Side-chain changes in a nanobody designed against a PqqD family protein

The target was a PqqD family protein from an Actinomycetes bacterium.

Target sequence: MLDEIYTLRTPNVVSDEVGGETLAINLDTGAYYVIAPSALPVWRAISNGIRPSALLDDADDKRSAALSAFVEQVIAAGLVTASDIESTVDSSIEWNADGLLLQEFTDMADLLGLDPIHDADEVVGWPSANRPD

Starting nanobody, numbered sequentially along the chain: QVQLVESGGGLVQAGGSLRLSCAASGFTSSFREMHWYRQAPGKEREWVAEIDVIGGYTHYADSVKGRFTISRDNAKNTVYLQMNSLKPEDTAVYYCNVAERRPGYGFEQYWGQGTQVTVSA

Here is the predicted structure of the unmutated complex.
């Protein structure tokens, strides 16, 4: 897992970097994801053909476990696929074990935080009936 | 600066058709949800339809299901509302609304100025 090469699973996954975070959708499942700003250096590396193991220097077990969990999460989300094209890094990538955060959302309304009770605007009349429970 | 421009409104006889357009510019991301709303004279604004611009999912108010179709042209950054089998009750100003993610969580909303649709008996 950590010694394999990955790439963004296009065209099934669409992603964009906005406001210091990465937004993604897996078009096969309809699920949306947010990759936290603290995880972006790692995400950019592994989604562009850098072996996850190359991000581990003489790091302790905490960093290795966090990286393994993050790689497992992005694979399970279907955001990356195996690649034969390896990239290399010219400089060290800085990241923290506690910063490897991936959030999943069921649809665009969930990603946006549209909640029928809290986001209903008396002026706007935001409908809640279209969201599955 | 975000801008939404509706067009395509007009006067049409009952049973007729119109296609509304909402051209969007100035957005920072394709991760947006677009809505059509309408407001008849003396009534509250009501939601009509929605489209997830990137995921492509659509939903409709019960009053328009089967008659209205929302669609997108991402190359033109434009969303359409095809309105068929129009009724006098569809007479309203139609507004385009877009919600996009605010980093950290939540959303920002933007509104167009509206386009008048008048359906005569």
């Amino acid at each position: 897992m950590l010694d394999e090469i990955y790439t963004l699973r296009t065209p099934n996954v669409v992603s964009d970097e906005v406001g210091g975070e990465t937004l993604a959708i897996n078009l096969d499942t309809g699920a949306y994801y947010v990759i936290a700003p603290s995880a972006l250096p790692v995400w950019r590396a592994i989604s562009n053909g850098i072996r996850p193991s190359a991000l581990l220097d003489d790091a302790d077990d905490k960093r290795s476990a966090a990286l393994s969990a993050f790689v497992e999460q992005v694979i399970a989300a279907g955001l990356v696929t195996a690649s034969d094209i390896e990239s290399t890094v010219d400089s060290s990538i800085e990241w923290n074990a506690d910063g490897l955060l991936l959030q999943e959302f069921t649809d665009m309304a969930d990603l946006l935080g549209l909640d029928p009770i809290h986001d209903a605007d008396e002026v706007v009349g935001w409908p809640s009936a279209n969201r599955p429970d | 600066q975000v801008q939404l421009v509706e067009s395509g409104g007009g006067l049409v006889q009952a049973g007729g058709s119109l296609r509304l357009s909402c051209a969007a510019s100035g957005f920072t991301s394709s991760f947006r949800e677009m809505h059509w709303y309408r407001q008849a004279p003396g009534k509250e604004r009501e939601w009509v339809a929605e489209i997830d611009v990137i995921g492509g999912y659509t939903h409709y108010a019960d009053s328009v299901k089967g008659r209205f179709t929302i669609s997108r042209d991402n190359a033109k950054n434009t969303v359409y509302l095809q309105m068929n089998s129009l009724k006098p009750e569809d007479t309203a100003v139609y507004y385009c609304n877009v919600a996009e993610r605010r980093p950290g969580y939540g959303f920002e909303q933007y509104w167009g100025q509206g386009t008048q649709v008048t359906v005569s008996a």

All structures and binding effects described here were computed rather than measured and, however plausible, remain predictions.

1. The first variant combined R101K and F107Y in CDR3 of the starting design, which served as the template. R101 had formed a salt bridge with target E21, packed against E21, L23 and L111, and hydrogen-bonded to the L111 backbone; F107 had rested on target L112, G113 and L114. The pair was a large predicted loss for binding, and no reliable binding mode emerged. Lysine keeps the charge but lacks arginine's broad hydrogen-bonding head, although neither change could be blamed individually.

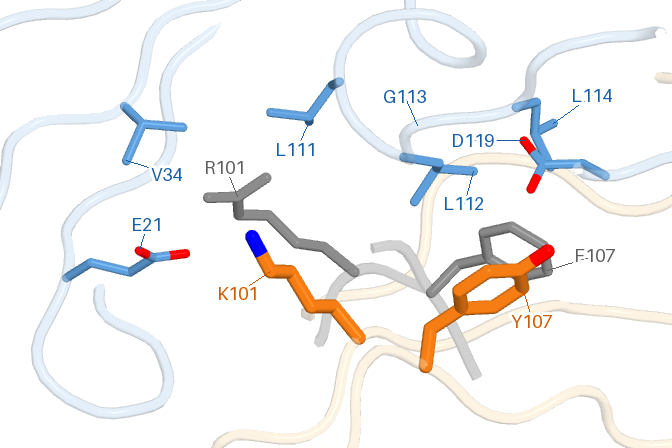
R101K and F107Y superposed on the template's pose near target E21 and L111 to L114, with old side chains gray, new ones orange and target residues blue. Only one of the repeated predictions is pictured each time, with dashes for its possible hydrogen bonds; the description keeps to bonds found in a majority of the models.

2. H59N altered a CDR2 residue without steady target contact, while F107S removed the ring lying on target L112 to L114. The variant was predicted to bind better and became the template. The pose shifted: S107 packed against target L112 and hydrogen-bonded to its backbone, including a main-chain pairing, and binder P103 reached target E21. N59 still made no steady contact. The smaller serine may have let the backbones approach, but its contribution was not isolated.

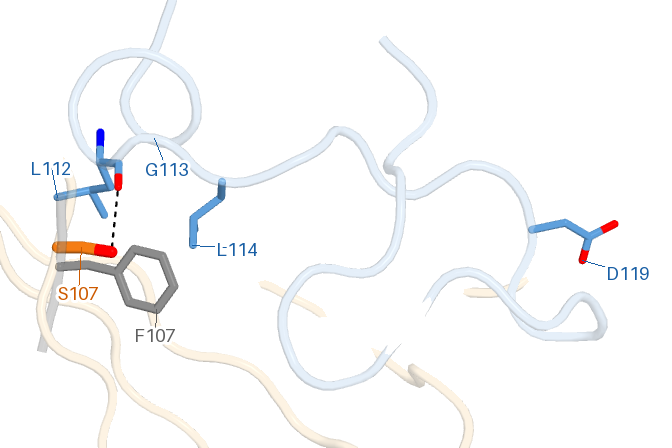
F107S beside target L112, G113 and L114.

3. F31W enlarged a CDR1 ring nestled among target S15, D16, L23, A24, I25, Y32 and M108. Relative to the template, it was likely very detrimental to binding. The complex could not be modelled with confidence, perhaps because the indole was too bulky for this largely hydrophobic site.

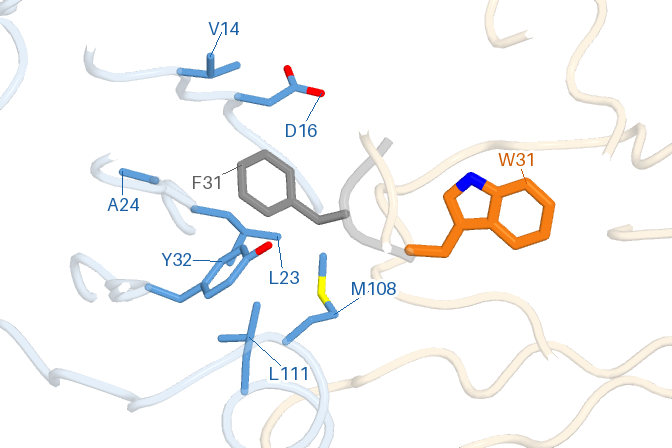
F31W superposed on the template's pose near target L23, Y32 and M108.

4. R101N shortened the CDR3 side chain that paired with target E21 and contacted L23 and L111. This variant was a much weaker predicted binder, with no dependable pose. Asparagine can donate hydrogen bonds, but it is uncharged and probably too short to bridge these residues.

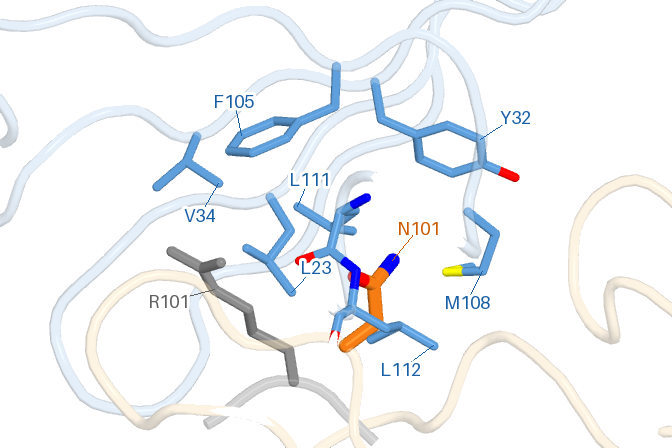
R101N superposed on the template's pose near target L23 and L111.

5. R101L replaced the same arginine, which lay against target L23 and L111, with a hydrophobic residue. The change was a large loss for predicted binding and left the placement uncertain. Leucine can form neither the salt bridge to target E21 nor the hydrogen bond to the L111 backbone, suggesting that nonpolar packing alone was insufficient.

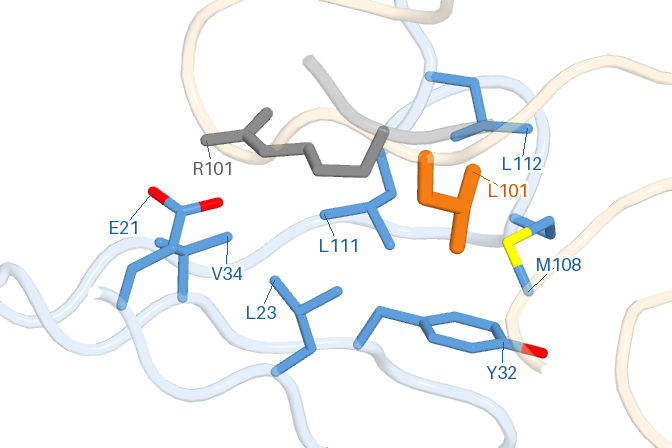
R101L superposed on the template's pose near target E21, L23 and L111.

6. G55A added a methyl group in CDR2, where glycine had grazed target I25, L27 and Y32. The variant was predicted to bind far worse, and no convincing pose was found. The methyl may have crowded the target, or the loop may have needed a backbone conformation that favors glycine.

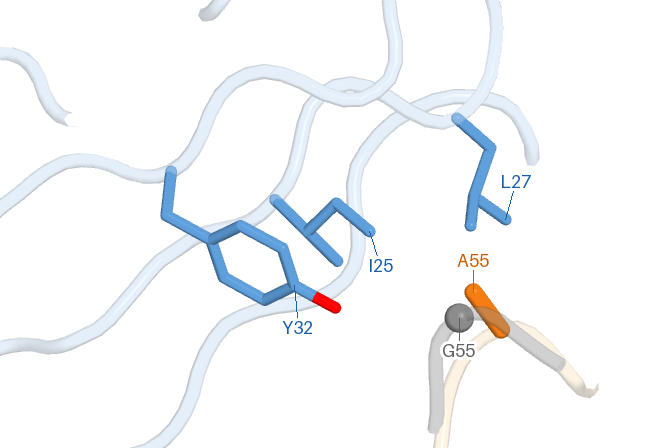
G55A superposed on the template's pose near target I25, L27 and Y32.

7. G106R placed a long, charged side chain where CDR3 had brushed target L111, L112 and G113. It was expected to be strongly detrimental to binding and gave no reliable complex. The sparse original contacts did not explain this, although added bulk or lost flexibility could have disturbed the neighboring S107.

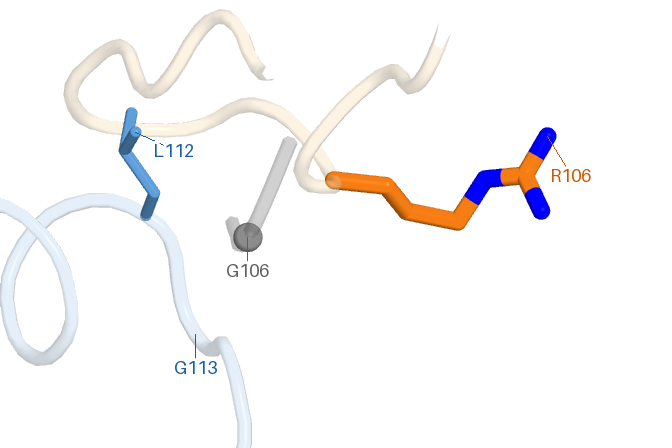
G106R superposed on the template's pose near target L112 and G113.

8. S107E replaced the CDR3 serine that packed against target L112 and hydrogen-bonded to its backbone. The result was a much weaker binder in the predictions, without a trustworthy pose. Glutamate cannot donate a hydrogen bond as serine's hydroxyl does, and its charge was probably unwelcome near backbone carbonyls and target D115.

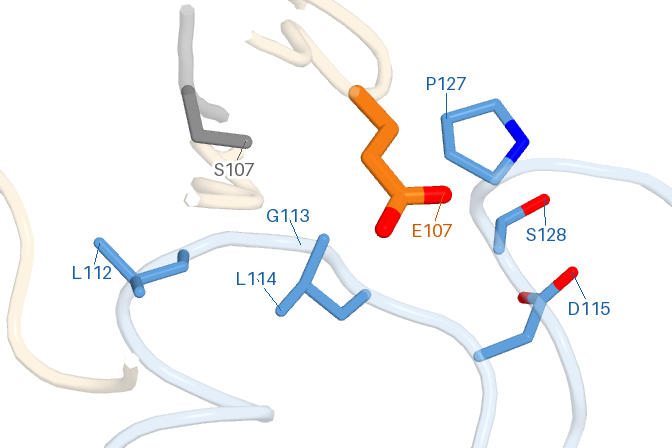
S107E superposed on the template's pose near target L112 to D115.

9. Y57R changed a CDR2 tyrosine that had touched target G30 in the starting design but had no steady contact in the template. It was a predicted gain for binding and was carried forward. R57 only skimmed target G30, T106 and D107. Elsewhere, binder S29 and E50 gained hydrogen bonds to target D16 and H118, respectively, and R101 packed against target V34, while P103 lost contact with target E21. A positive charge may have suited this acidic target, but R57 formed no salt bridge, so the benefit may have been indirect.

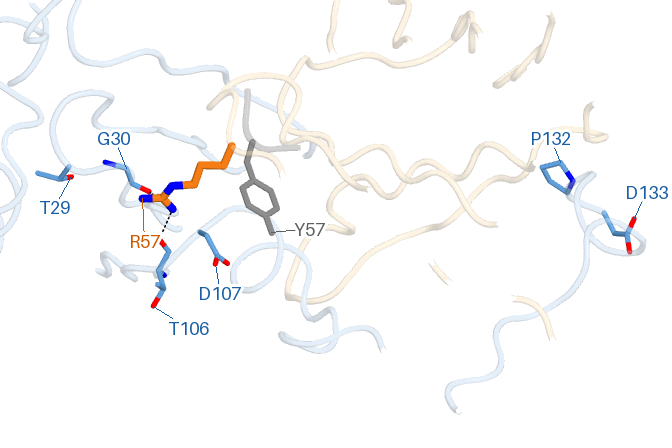
Y57R beside target G30, T106 and D107.

10. D52I replaced a CDR2 aspartate that hydrogen-bonded to target Y32 and packed against M108. The variant was computed to bind far worse than the new template. I52 kept the packing but could not make the hydrogen bond, and binder I54 and G55 also lost their contacts with target Y32, as did R101 with V34. New packing of binder E33 on target M108 and L112, and of P103 on E21, did not compensate. The aspartate had probably secured the loop around the target tyrosine.

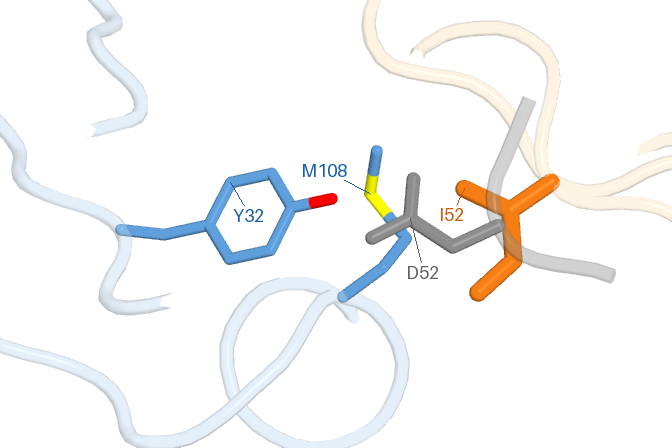
D52I beside target Y32 and M108.

11. F31W was tried again, now on the template carrying R57, in which F31 occupied the same site around target L23, I25, Y32 and M108. It was likely detrimental to binding relative to that template. This time W31 retained the phenylalanine's contacts, but binder S29 lost its hydrogen bond to target D16, and W47 and E50 lost contact with target H118. The larger ring apparently fitted at the expense of the surrounding interface.

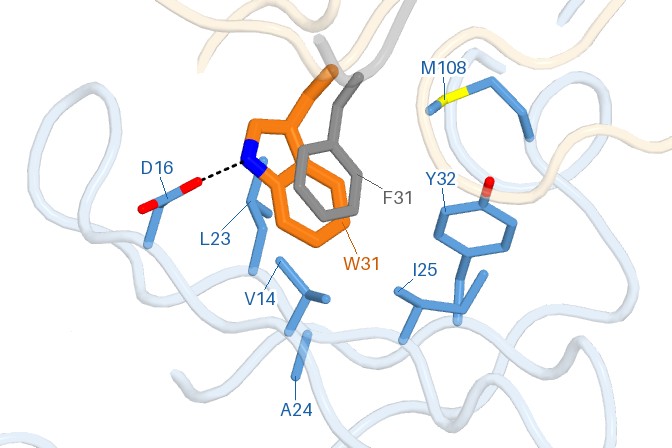
F31W among target D16, L23, I25, Y32 and M108.

12. F31L removed the aromatic ring from that site, and E100K reversed the charge of a CDR3 residue in marginal contact with target L112. The double variant was a far weaker predicted binder and could not be placed confidently. Leucine may have underfilled the site, but the charge reversal could also have been responsible.

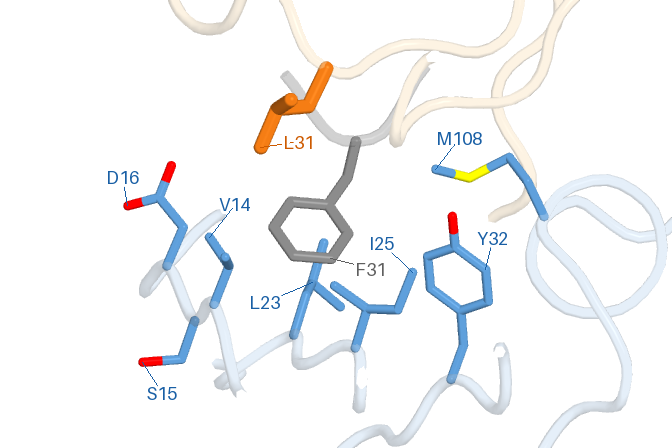
F31L superposed on the template's pose near target L23, I25, Y32 and M108.

13. F31W was paired with Y105F, which removed the hydroxyl from a CDR3 residue lightly touching target G113. Together they were a large predicted loss for binding, with no settled pose. Tryptophan alone had already been unfavorable on this template, so Y105F evidently did not rescue it; its separate effect remained unknown.

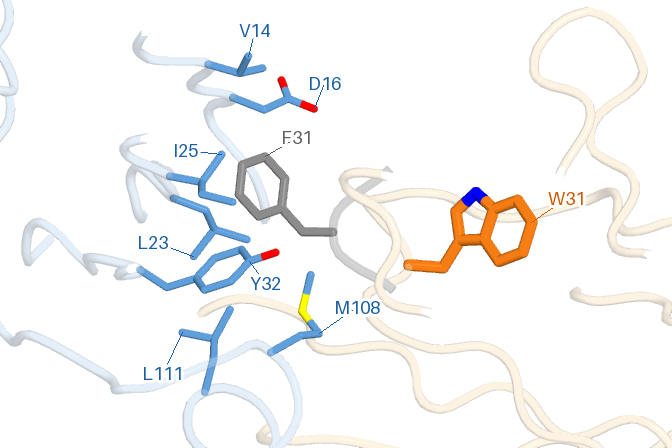
F31W superposed on the template's pose near target L23, I25, Y32 and M108.

14. F31R introduced a charge where the CDR1 ring had packed against target L23, I25 and M108, beside D16. The variant was predicted to bind far worse and yielded no credible pose. Any attraction to the target aspartate was presumably outweighed by the cost of burying a charge among nonpolar residues.

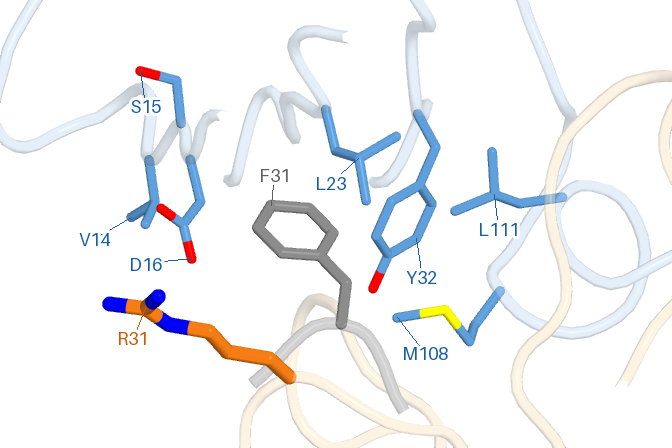
F31R superposed on the template's pose near target D16, L23, Y32 and M108.

15. F31Y added a hydroxyl to the same ring, while Y110R changed a CDR3 residue without steady target contact. The combination was expected to be highly detrimental to binding, and its pose was unresolved. The hydroxyl may have lacked room or a partner, though Y110R could also have altered the loop.

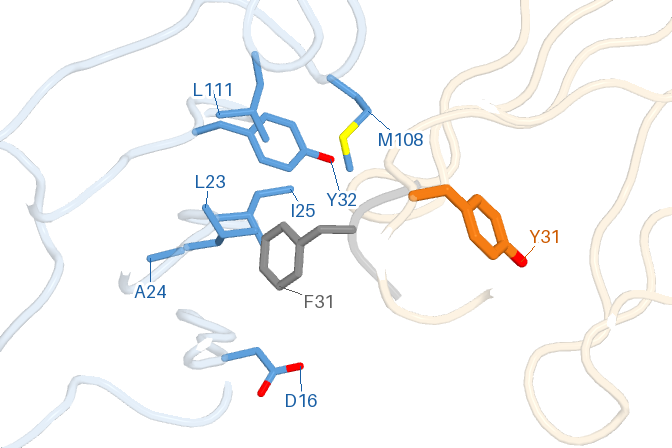
F31Y superposed on the template's pose near target L23, A24, I25, Y32 and M108.

The best design was variant 9, carrying Y57R, H59N and F107S. It had a confidently modelled interface and was predicted to bind far better than the starting nanobody.

Final sequence: QVQLVESGGGLVQAGGSLRLSCAASGFTSSFREMHWYRQAPGKEREWVAEIDVIGGRTNYADSVKGRFTISRDNAKNTVYLQMNSLKPEDTAVYYCNVAERRPGYGSEQYWGQGTQVTVSA

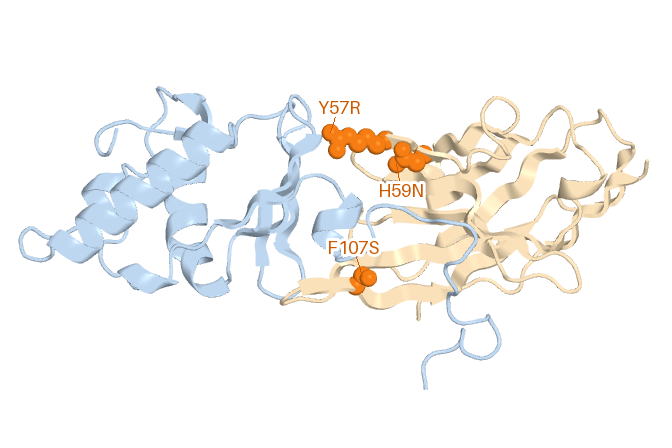
The final complex, with the target pale blue, the binder pale orange and side chains that differ from the start shown as orange spheres.

Overall, the predictions favored phenylalanine at binder position 31, filling the site lined by target L23, I25, Y32 and M108, and arginine at 101, combining a salt bridge to target E21 with nonpolar packing and a hydrogen bond to the L111 backbone. Around target Y32, they favored the hydrogen-bonding D52 and the compact G55, alongside the packing of I54. Near target L112, they favored glycine at binder position 106 and a small hydrogen-bond donor at 107, although serine was introduced only together with N59. Arginine was preferred to tyrosine at the peripheral position 57. The changes to avoid were a larger or charged residue at 31, a shorter, uncharged one at 101, a hydrophobic replacement at 52, added bulk at 55 or 106, and an acidic side chain at 107.